Engineer: The target is a bacterial ParE-like toxin domain-containing protein, possibly a single domain of it: MISRTAERFRKLLADLPKETQRQAREAYAQFKKDPYYPGLHFKRVHSKRPIYAVRISREYRALGIQQDSEIIWFWVGSHTDYDNILKQLRHA

The starting nanobody is: QLQLVESGGGLVQAGGSMRLSCAASGSITGYFMGWHRQAPGKQRELVAAILYSSALYDDSVKGRFTISRDNTKNTVYLQMNSLKVEDTAVYYCARSSILDFDEYYWGQGTQVTVSS

The two are predicted to dock like this:
């Protein structure tokens, strides 16, 4: 699985605390080595759409969507916003 | 059909401030609401966007521009401080889907002109 980031994801990440940015870089490096490393909590989060989440830290999550043979990371943000996004997506 | 109407643009001297508003005819909750700008002869570029409490900014405006929203008024704002001549452009409000990155609803635009 090829892993890519959308411009929107990179800009969202750049606006987060520097500690979180470092944690995201570490998570991305670990994802490239082994997507199923338990600390990543890499999992599908929508039953119909190929939407996946990883844990950046206790308070931050990232969302990606699978298209063909690659995953595109399109959002990163707080756990609260993540919960709201998942609720919104379940109704779509 | 969703309509987005920008206001607040005009002429301002470099170093000045200006606030843009975008009124939506429908709900903006759960969408990326954003500001894009297009200078003469250039492609339209993203300036800032907001989804819930998550905001993003183009590097050229960080620390100078602030995006905000008022969900009770279905309105998005762009506070522009320390304006530069290179900020001169037509500014467009946009709504985009979280998942369909290329699907946009656009406003008609408002001109911002920064004079030296």
């Amino acid at each position: 699985m090829i892993s890519r980031t959308a411009e929107r994801f990179r800009k969202l990440l750049a606006d987060l605390p520097k500690e979180t940015q470092r944690q995201a870089r570490e998570a991305y490096a670990q994802f490239k080595k082994d997507p199923y490393y338990p600390g990543l909590h890499f999992k599908r989060v929508h039953s119909k759409r190929p939407i996946y989440a990883v844990r950046i830290s206790r308070e931050y999550r990232a969302l990606g969507i699978q298209q063909d043979s690659e995953i595109i990371w399109f959002w990163v943000g707080s756990h609260t916003d993540y919960d709201n996004i998942l609720k919104q997506l379940r109704h779509a | 059909q969703l309509q987005l109407v920008e206001s607040g643009g005009g002429l301002v001297q470099a170093g000045g401030s200006m606030r843009l508003s975008c009124a939506a005819s429908g709900s903006i909750t759960g969408y990326f609401m954003g500001w894009h700008r297009q200078a003469p002869g250039k492609q339209r570029e993203l300036v800032a966007a907001i989804l819930y409490s998550s905001a993003l900014y183009d590097d050229s405006v960080k620390g100078r521009f602030t995006i905000s929203r008022d969900n009770t008024k279905n309105t998005v704002y762009l506070q522009m401080n320390s304006l530069k001549v290179e900020d001169t452009a037509v500014y467009y409000c946009a709504r985009s889907s979280i998942l369909d990155f290329d699907e946009y609803y656009w406003g008609q635009g408002t001109q911002v002109t920064v004079s030296s």

Numbering each chain sequentially, how does it sit?

Analyst: All structures and binding effects here are computed, not measured. The binder's CDR2 spans two helical patches: Leu51 through Ser54 meet target Asp81, Asn84, Ile85 and Gln88, while Leu56 through Asp58 meet target Arg8, Lys11, Leu12 and Asp15. In CDR3, Ile98, Leu99 and Phe101 cover hydrophobic surface around target Phe74. CDR1 touches target Arg8 and Gln88.

Engineer: After S97Q, does the binder bind more or less avidly?

Analyst: Apparently neither; predicted binding looks unchanged. This CDR3 position loses its backbone hydrogen bond to target Arg8, suggesting that bond is dispensable. The starting design remains the current lead.

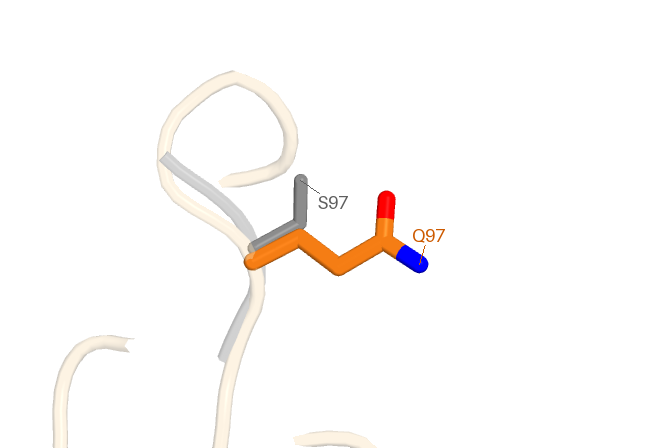
S97Q, with the old side chain gray and the new one orange; target residues, blue in other close-ups, are too distant to appear. Throughout, dashed lines are the polar contacts of just the one model drawn; the description keeps to bonds found in a majority of the models.

Engineer: Does S53G with S54M leave binding intact?

Analyst: No, it severely impairs predicted binding. Both CDR2 serines hydrogen-bond to target Asp81, and the variant has no reliable pose. Losing hydroxyls beside a carboxylate may explain it, though neither mutation is isolated.

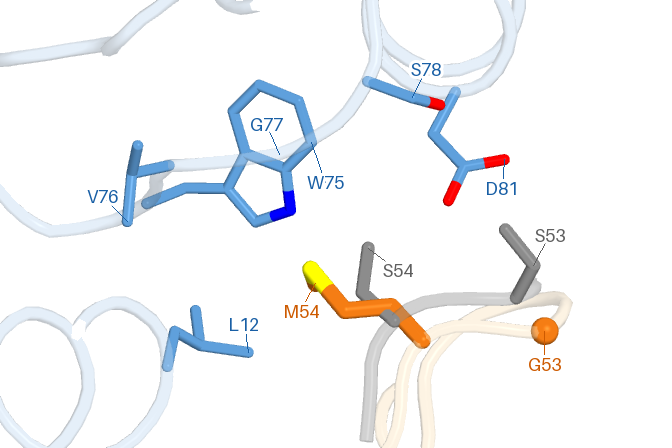
S53G and S54M laid onto the earlier pose, near target Trp75, Val76 and Asp81.

Engineer: Suppose someone swaps in S97Y. Is that an upgrade?

Analyst: No, a predicted downgrade. Serine's backbone bonds to target Arg8, but with tyrosine the binder's placement is uncertain. Since glutamine is tolerated, the rigid ring may be the problem.

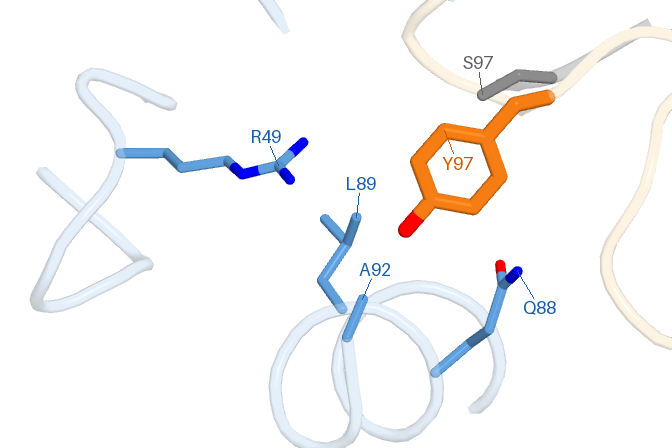
S97Y with target Arg49, Gln88 and Leu89.

Engineer: After S53G and L56N, is binding more or less avid?

Analyst: Less avid, the prediction suggests, with no dependable pose. Glycine removes a hydroxyl facing target Asp81, and polar asparagine replaces a leucine lying against target Arg8, Lys11 and Leu12. Either could matter.

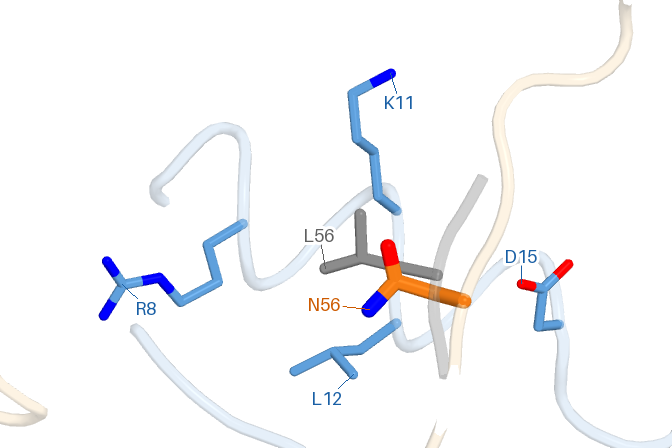
L56N with target Arg8, Lys11, Leu12 and Asp15.

Engineer: Does L56Q with S96K leave binding intact?

Analyst: No, predicted binding falls sharply, and the pose is unresolved. The same leucine goes, while CDR3 trades a hydrogen bond to target Arg8 for a positive charge that might repel it.

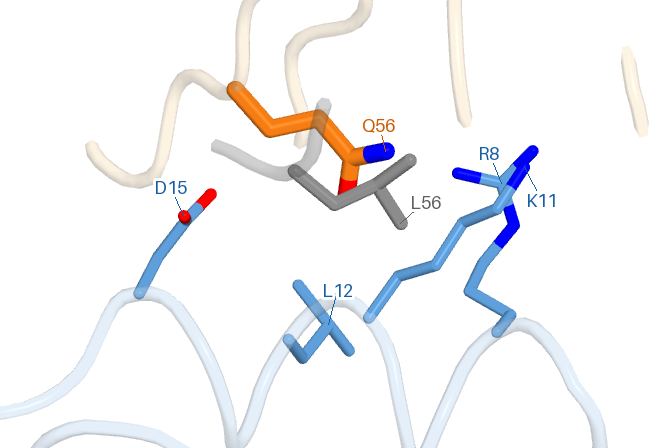
L56Q with target Arg8, Lys11, Leu12 and Asp15.

Engineer: Would S54R be an upgrade?

Analyst: No, more of a wash, as modelled. Arginine leaves target Asp81 for a salt bridge with Asp15 and hydrogen bonds to the Leu12 and Val76 backbones. Gains seem to offset losses, and the starting design stays.

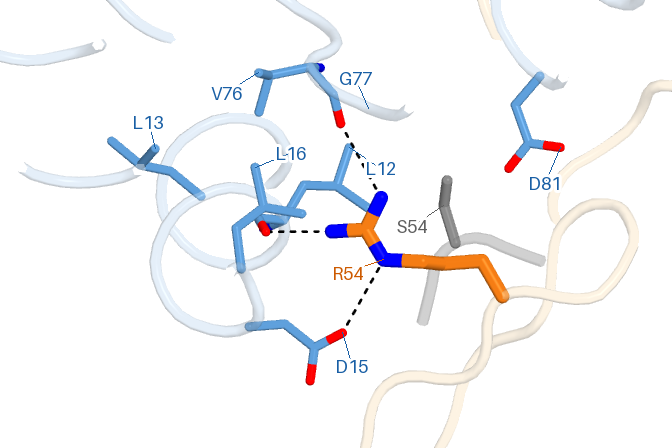
S54R with target Leu12, Asp15, Val76 and Asp81.

Engineer: After A55R, does it bind more or less avidly?

Analyst: More avidly, by prediction, so this becomes the current lead. Like alanine, this CDR2 arginine only grazes target Leu12 and Asp15, so contacts don't explain the gain. Attraction to the aspartate's charge is one possibility.

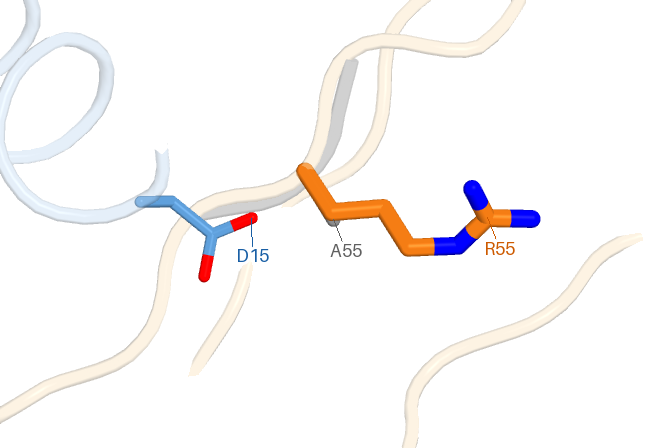
A55R with target Asp15.

Engineer: Does adding L51N and I98R leave binding intact?

Analyst: No, it badly impairs computed binding, and no clear pose emerges. Binder Leu51 and Ile98 both rest on target Ile85, the latter also on target Phe74. Polar replacements probably suit that greasy surface poorly.

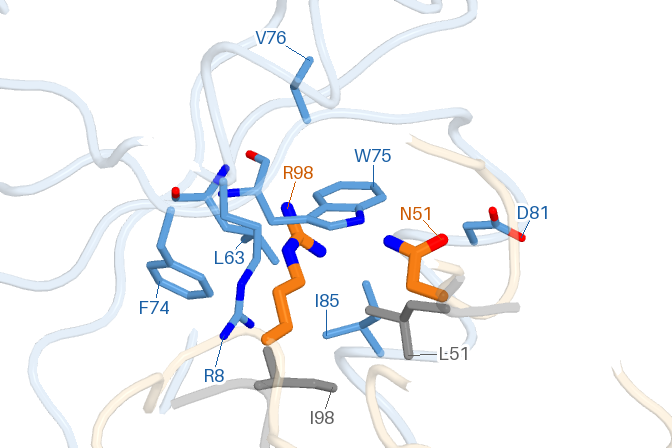
L51N and I98R laid onto the earlier pose, near target Phe74, Asp81 and Ile85.

Engineer: Suppose Y52K and S54R go in together. An upgrade?

Analyst: No, a predicted downgrade. Binder Tyr52 lies against target Asp81, Asn84 and Ile85 and hydrogen-bonds to Gln88; lysine merely brushes Asn84. Arginine again reaches target Asp15, while binder Ser53 releases target Asp81. Since S54R alone is neutral in the starting design, losing the ring is the likelier cause.

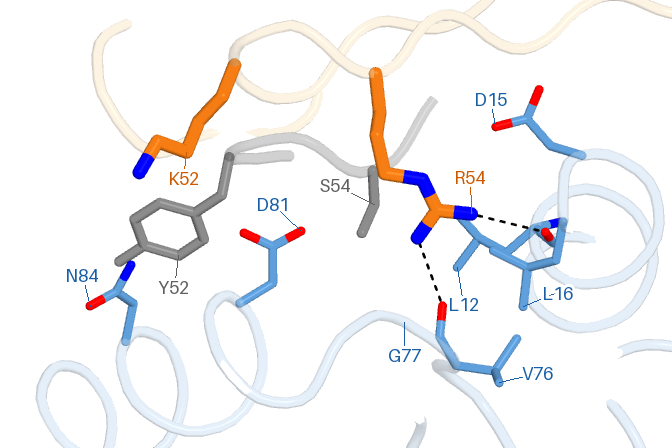
Y52K and S54R with target Asp15, Asp81 and Asn84.

Engineer: After F32Q, I98L and D100Y, is binding more or less avid?

Analyst: Much less, it seems from the prediction, and the pose is uncertain. CDR1 loses a ring against target Arg8 and Leu12. CDR3 changes shape against target Phe74 and Ile85 and loses a charge near Arg49. These effects can't be separated.

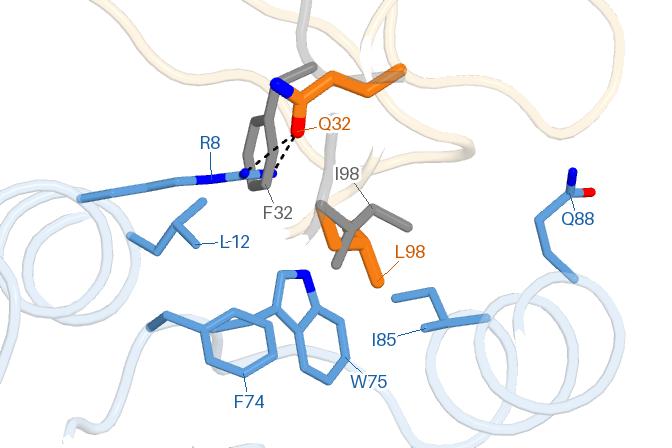
F32Q and I98L with target Arg8, Leu12, Phe74 and Ile85.

Engineer: Do F32T, L56S and D58E leave binding intact?

Analyst: No, expected binding drops steeply, with no trustworthy pose. Two hydrophobic side chains covering target Arg8 and Leu12 become small and polar, plausibly exposing that helix. The acid paired with target Lys11 also lengthens.

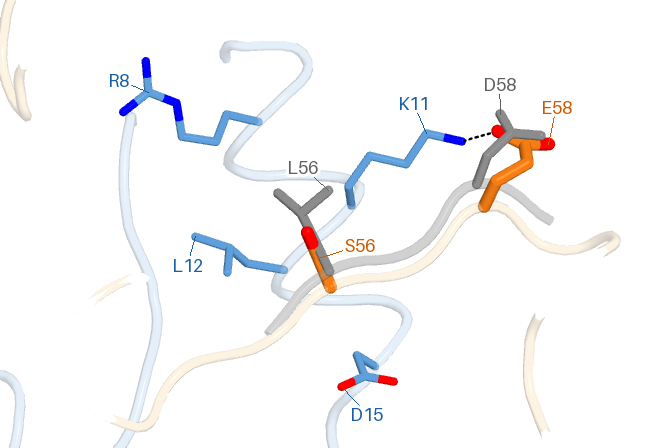
L56S and D58E with target Arg8, Lys11 and Leu12.

Engineer: Would swapping in S54Y be an upgrade?

Analyst: No, a large predicted downgrade, without a settled pose. Tyrosine may forfeit serine's bonds to target Asp81 without reaching the alternative partners that flexible arginine finds.

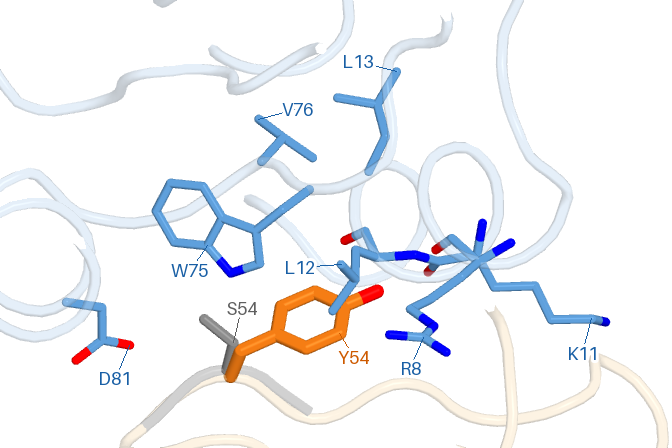
S54Y laid onto the earlier pose, near target Leu12, Trp75 and Asp81.

Engineer: After Y52K, S97R and I98R, does it bind more or less avidly?

Analyst: Far less avidly, as computed, and its placement is unclear. Three positive charges arrive, two replacing side chains packed against target Ile85 and one near target Arg8. Lost packing and repulsion could both contribute.

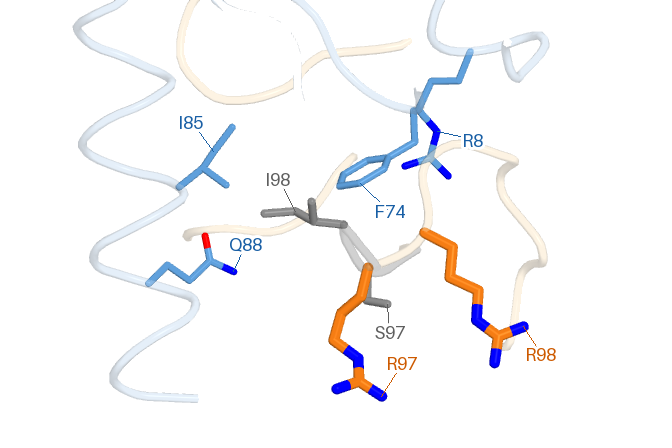
S97R and I98R laid onto the earlier pose, near target Arg8, Phe74 and Ile85.

Engineer: Do Y52R, S54N and S97I leave binding intact?

Analyst: No, they greatly impair predicted binding, leaving the pose in doubt. Binder Ser97 hardly contacts the target in the current lead, so suspicion falls on losing the ring against target Ile85 and the serine bonded to target Asp81.

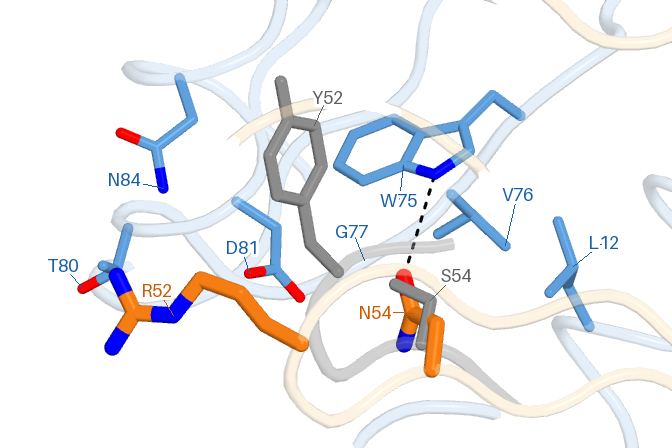
Y52R and S54N with target Trp75, Asp81 and Asn84.

Engineer: Suppose someone swaps in F32Y and F101P. An upgrade?

Analyst: Yes, a predicted upgrade, and both join the current lead. Proline gives up phenylalanine's contact with target Phe74 but stays against Arg8 and adds a backbone hydrogen bond to it. Binder Tyr32 also touches that arginine, and binder Tyr104 bonds to it as Ser96 lets go. Proline may favorably stiffen CDR3, but neither mutation can be credited alone.

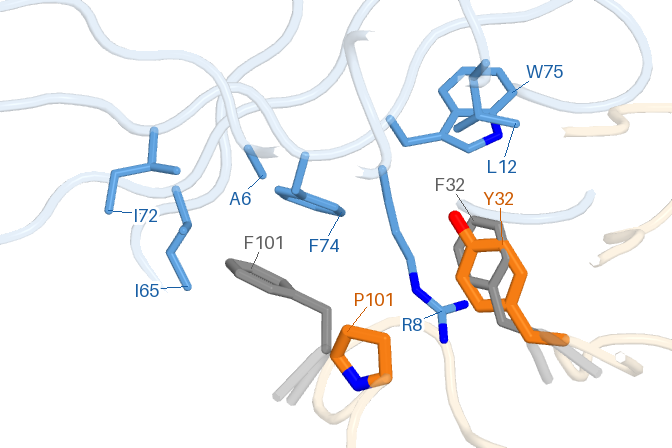
F32Y and F101P with target Arg8, Leu12 and Phe74.

Engineer: After G30T and Y32R, is binding more or less avid?

Analyst: Much less avid in the prediction, with no convincing pose. Binder Gly30 bonds through its backbone to target Gln88, a geometry threonine might disturb. Meanwhile, a like charge replaces the ring against target Arg8.

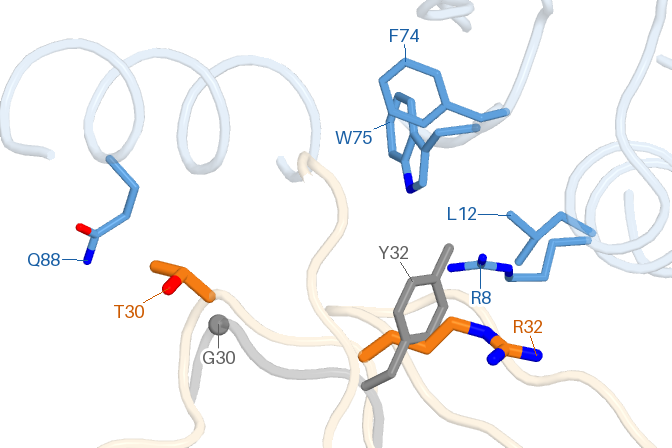
G30T and Y32R with target Arg8, Trp75 and Gln88.

Engineer: Do L56Y, L99F and P101A leave binding intact?

Analyst: No, modelled binding suffers heavily. Binder Phe99 keeps leucine's contacts and adds target Arg49 and Ile85. However, binder Tyr56 loses target Arg8 and Leu12, binder Ala101 scarcely reaches Arg8, and the salt bridge to target Lys11 disappears. Those losses apparently outweigh the extra packing.

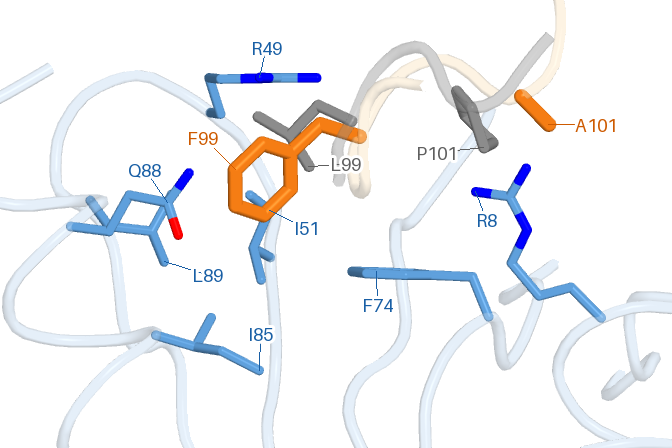
L99F and P101A with target Arg8, Arg49, Phe74 and Ile85.

Engineer: Would R55T, Y57H and D58Y together be an upgrade?

Analyst: Yes, a computed upgrade, and all enter the current lead. Binder Thr55 and His57 hydrogen-bond to target Asp15, replacing the salt bridge Arg55 makes in the preceding lead. Binder Tyr58 bonds to target Glu7 and lies against Lys11, whose salt bridge passes to binder Asp59. This broader network plausibly accounts for the shared gain.

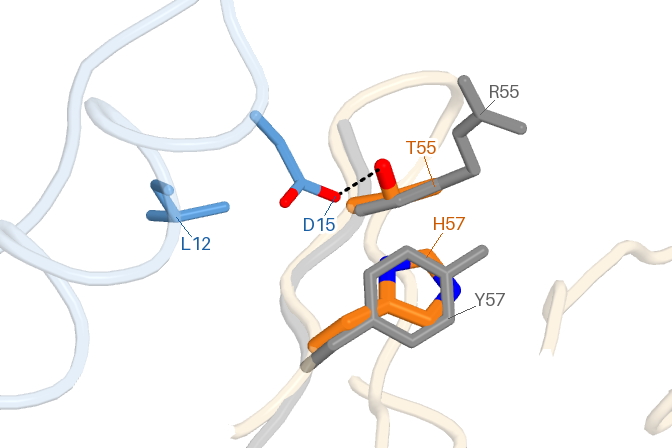
R55T and Y57H with target Leu12 and Asp15.

Engineer: After T55I, does it bind more or less avidly?

Analyst: Far less avidly, the prediction says. Isoleucine is branched like threonine but lacks the hydroxyl that bonds to target Asp15. Some contacts with target Lys11 and Arg8 also go, though others form at Arg8, suggesting that this bond helps position the interface.

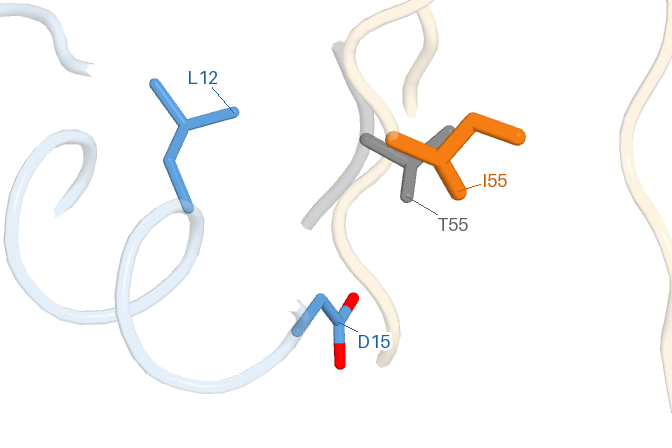
T55I with target Leu12 and Asp15.

Engineer: Which design comes out best?

Analyst: The one carrying F32Y, A55T, Y57H, D58Y and F101P, which has a confidently modelled interface and is predicted to bind far better than the start: QLQLVESGGGLVQAGGSMRLSCAASGSITGYYMGWHRQAPGKQRELVAAILYSSTLHYDSVKGRFTISRDNTKNTVYLQMNSLKVEDTAVYYCARSSILDPDEYYWGQGTQVTVSS

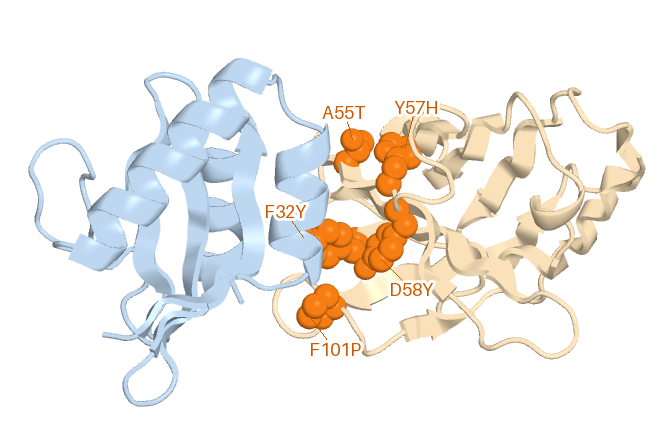
The final complex, with the target pale blue, the binder pale orange and side chains differing from the start as orange spheres.

Engineer: What does this target want from a binder?

Analyst: The predictions favor hydrophobic packing flanked by hydrogen bonds. Binder Leu51, Tyr52 and Ile98 cover target Ile85, binder Leu99 covers target Ile51, Phe74 and Leu89, and binder Leu56 fits against target Arg8, Lys11 and Leu12.

Around those, they favor serines at binder positions 53 and 54 for target Asp81, glycine at 30 for target Gln88, and hydrogen-bond donors at 55 and 57 for target Asp15, supported by framework Lys62. Binder Tyr58 and Asp59 engage target Glu7 and Lys11, while binder Pro101, Asp102 and Tyr104 surround target Arg8.

They disfavor isoleucine at binder position 55 and tyrosine at 54 or 97. Positive charges at 32, 52 or 98 and replacements for binder Leu56 also fare poorly, though that evidence comes only from combined mutations.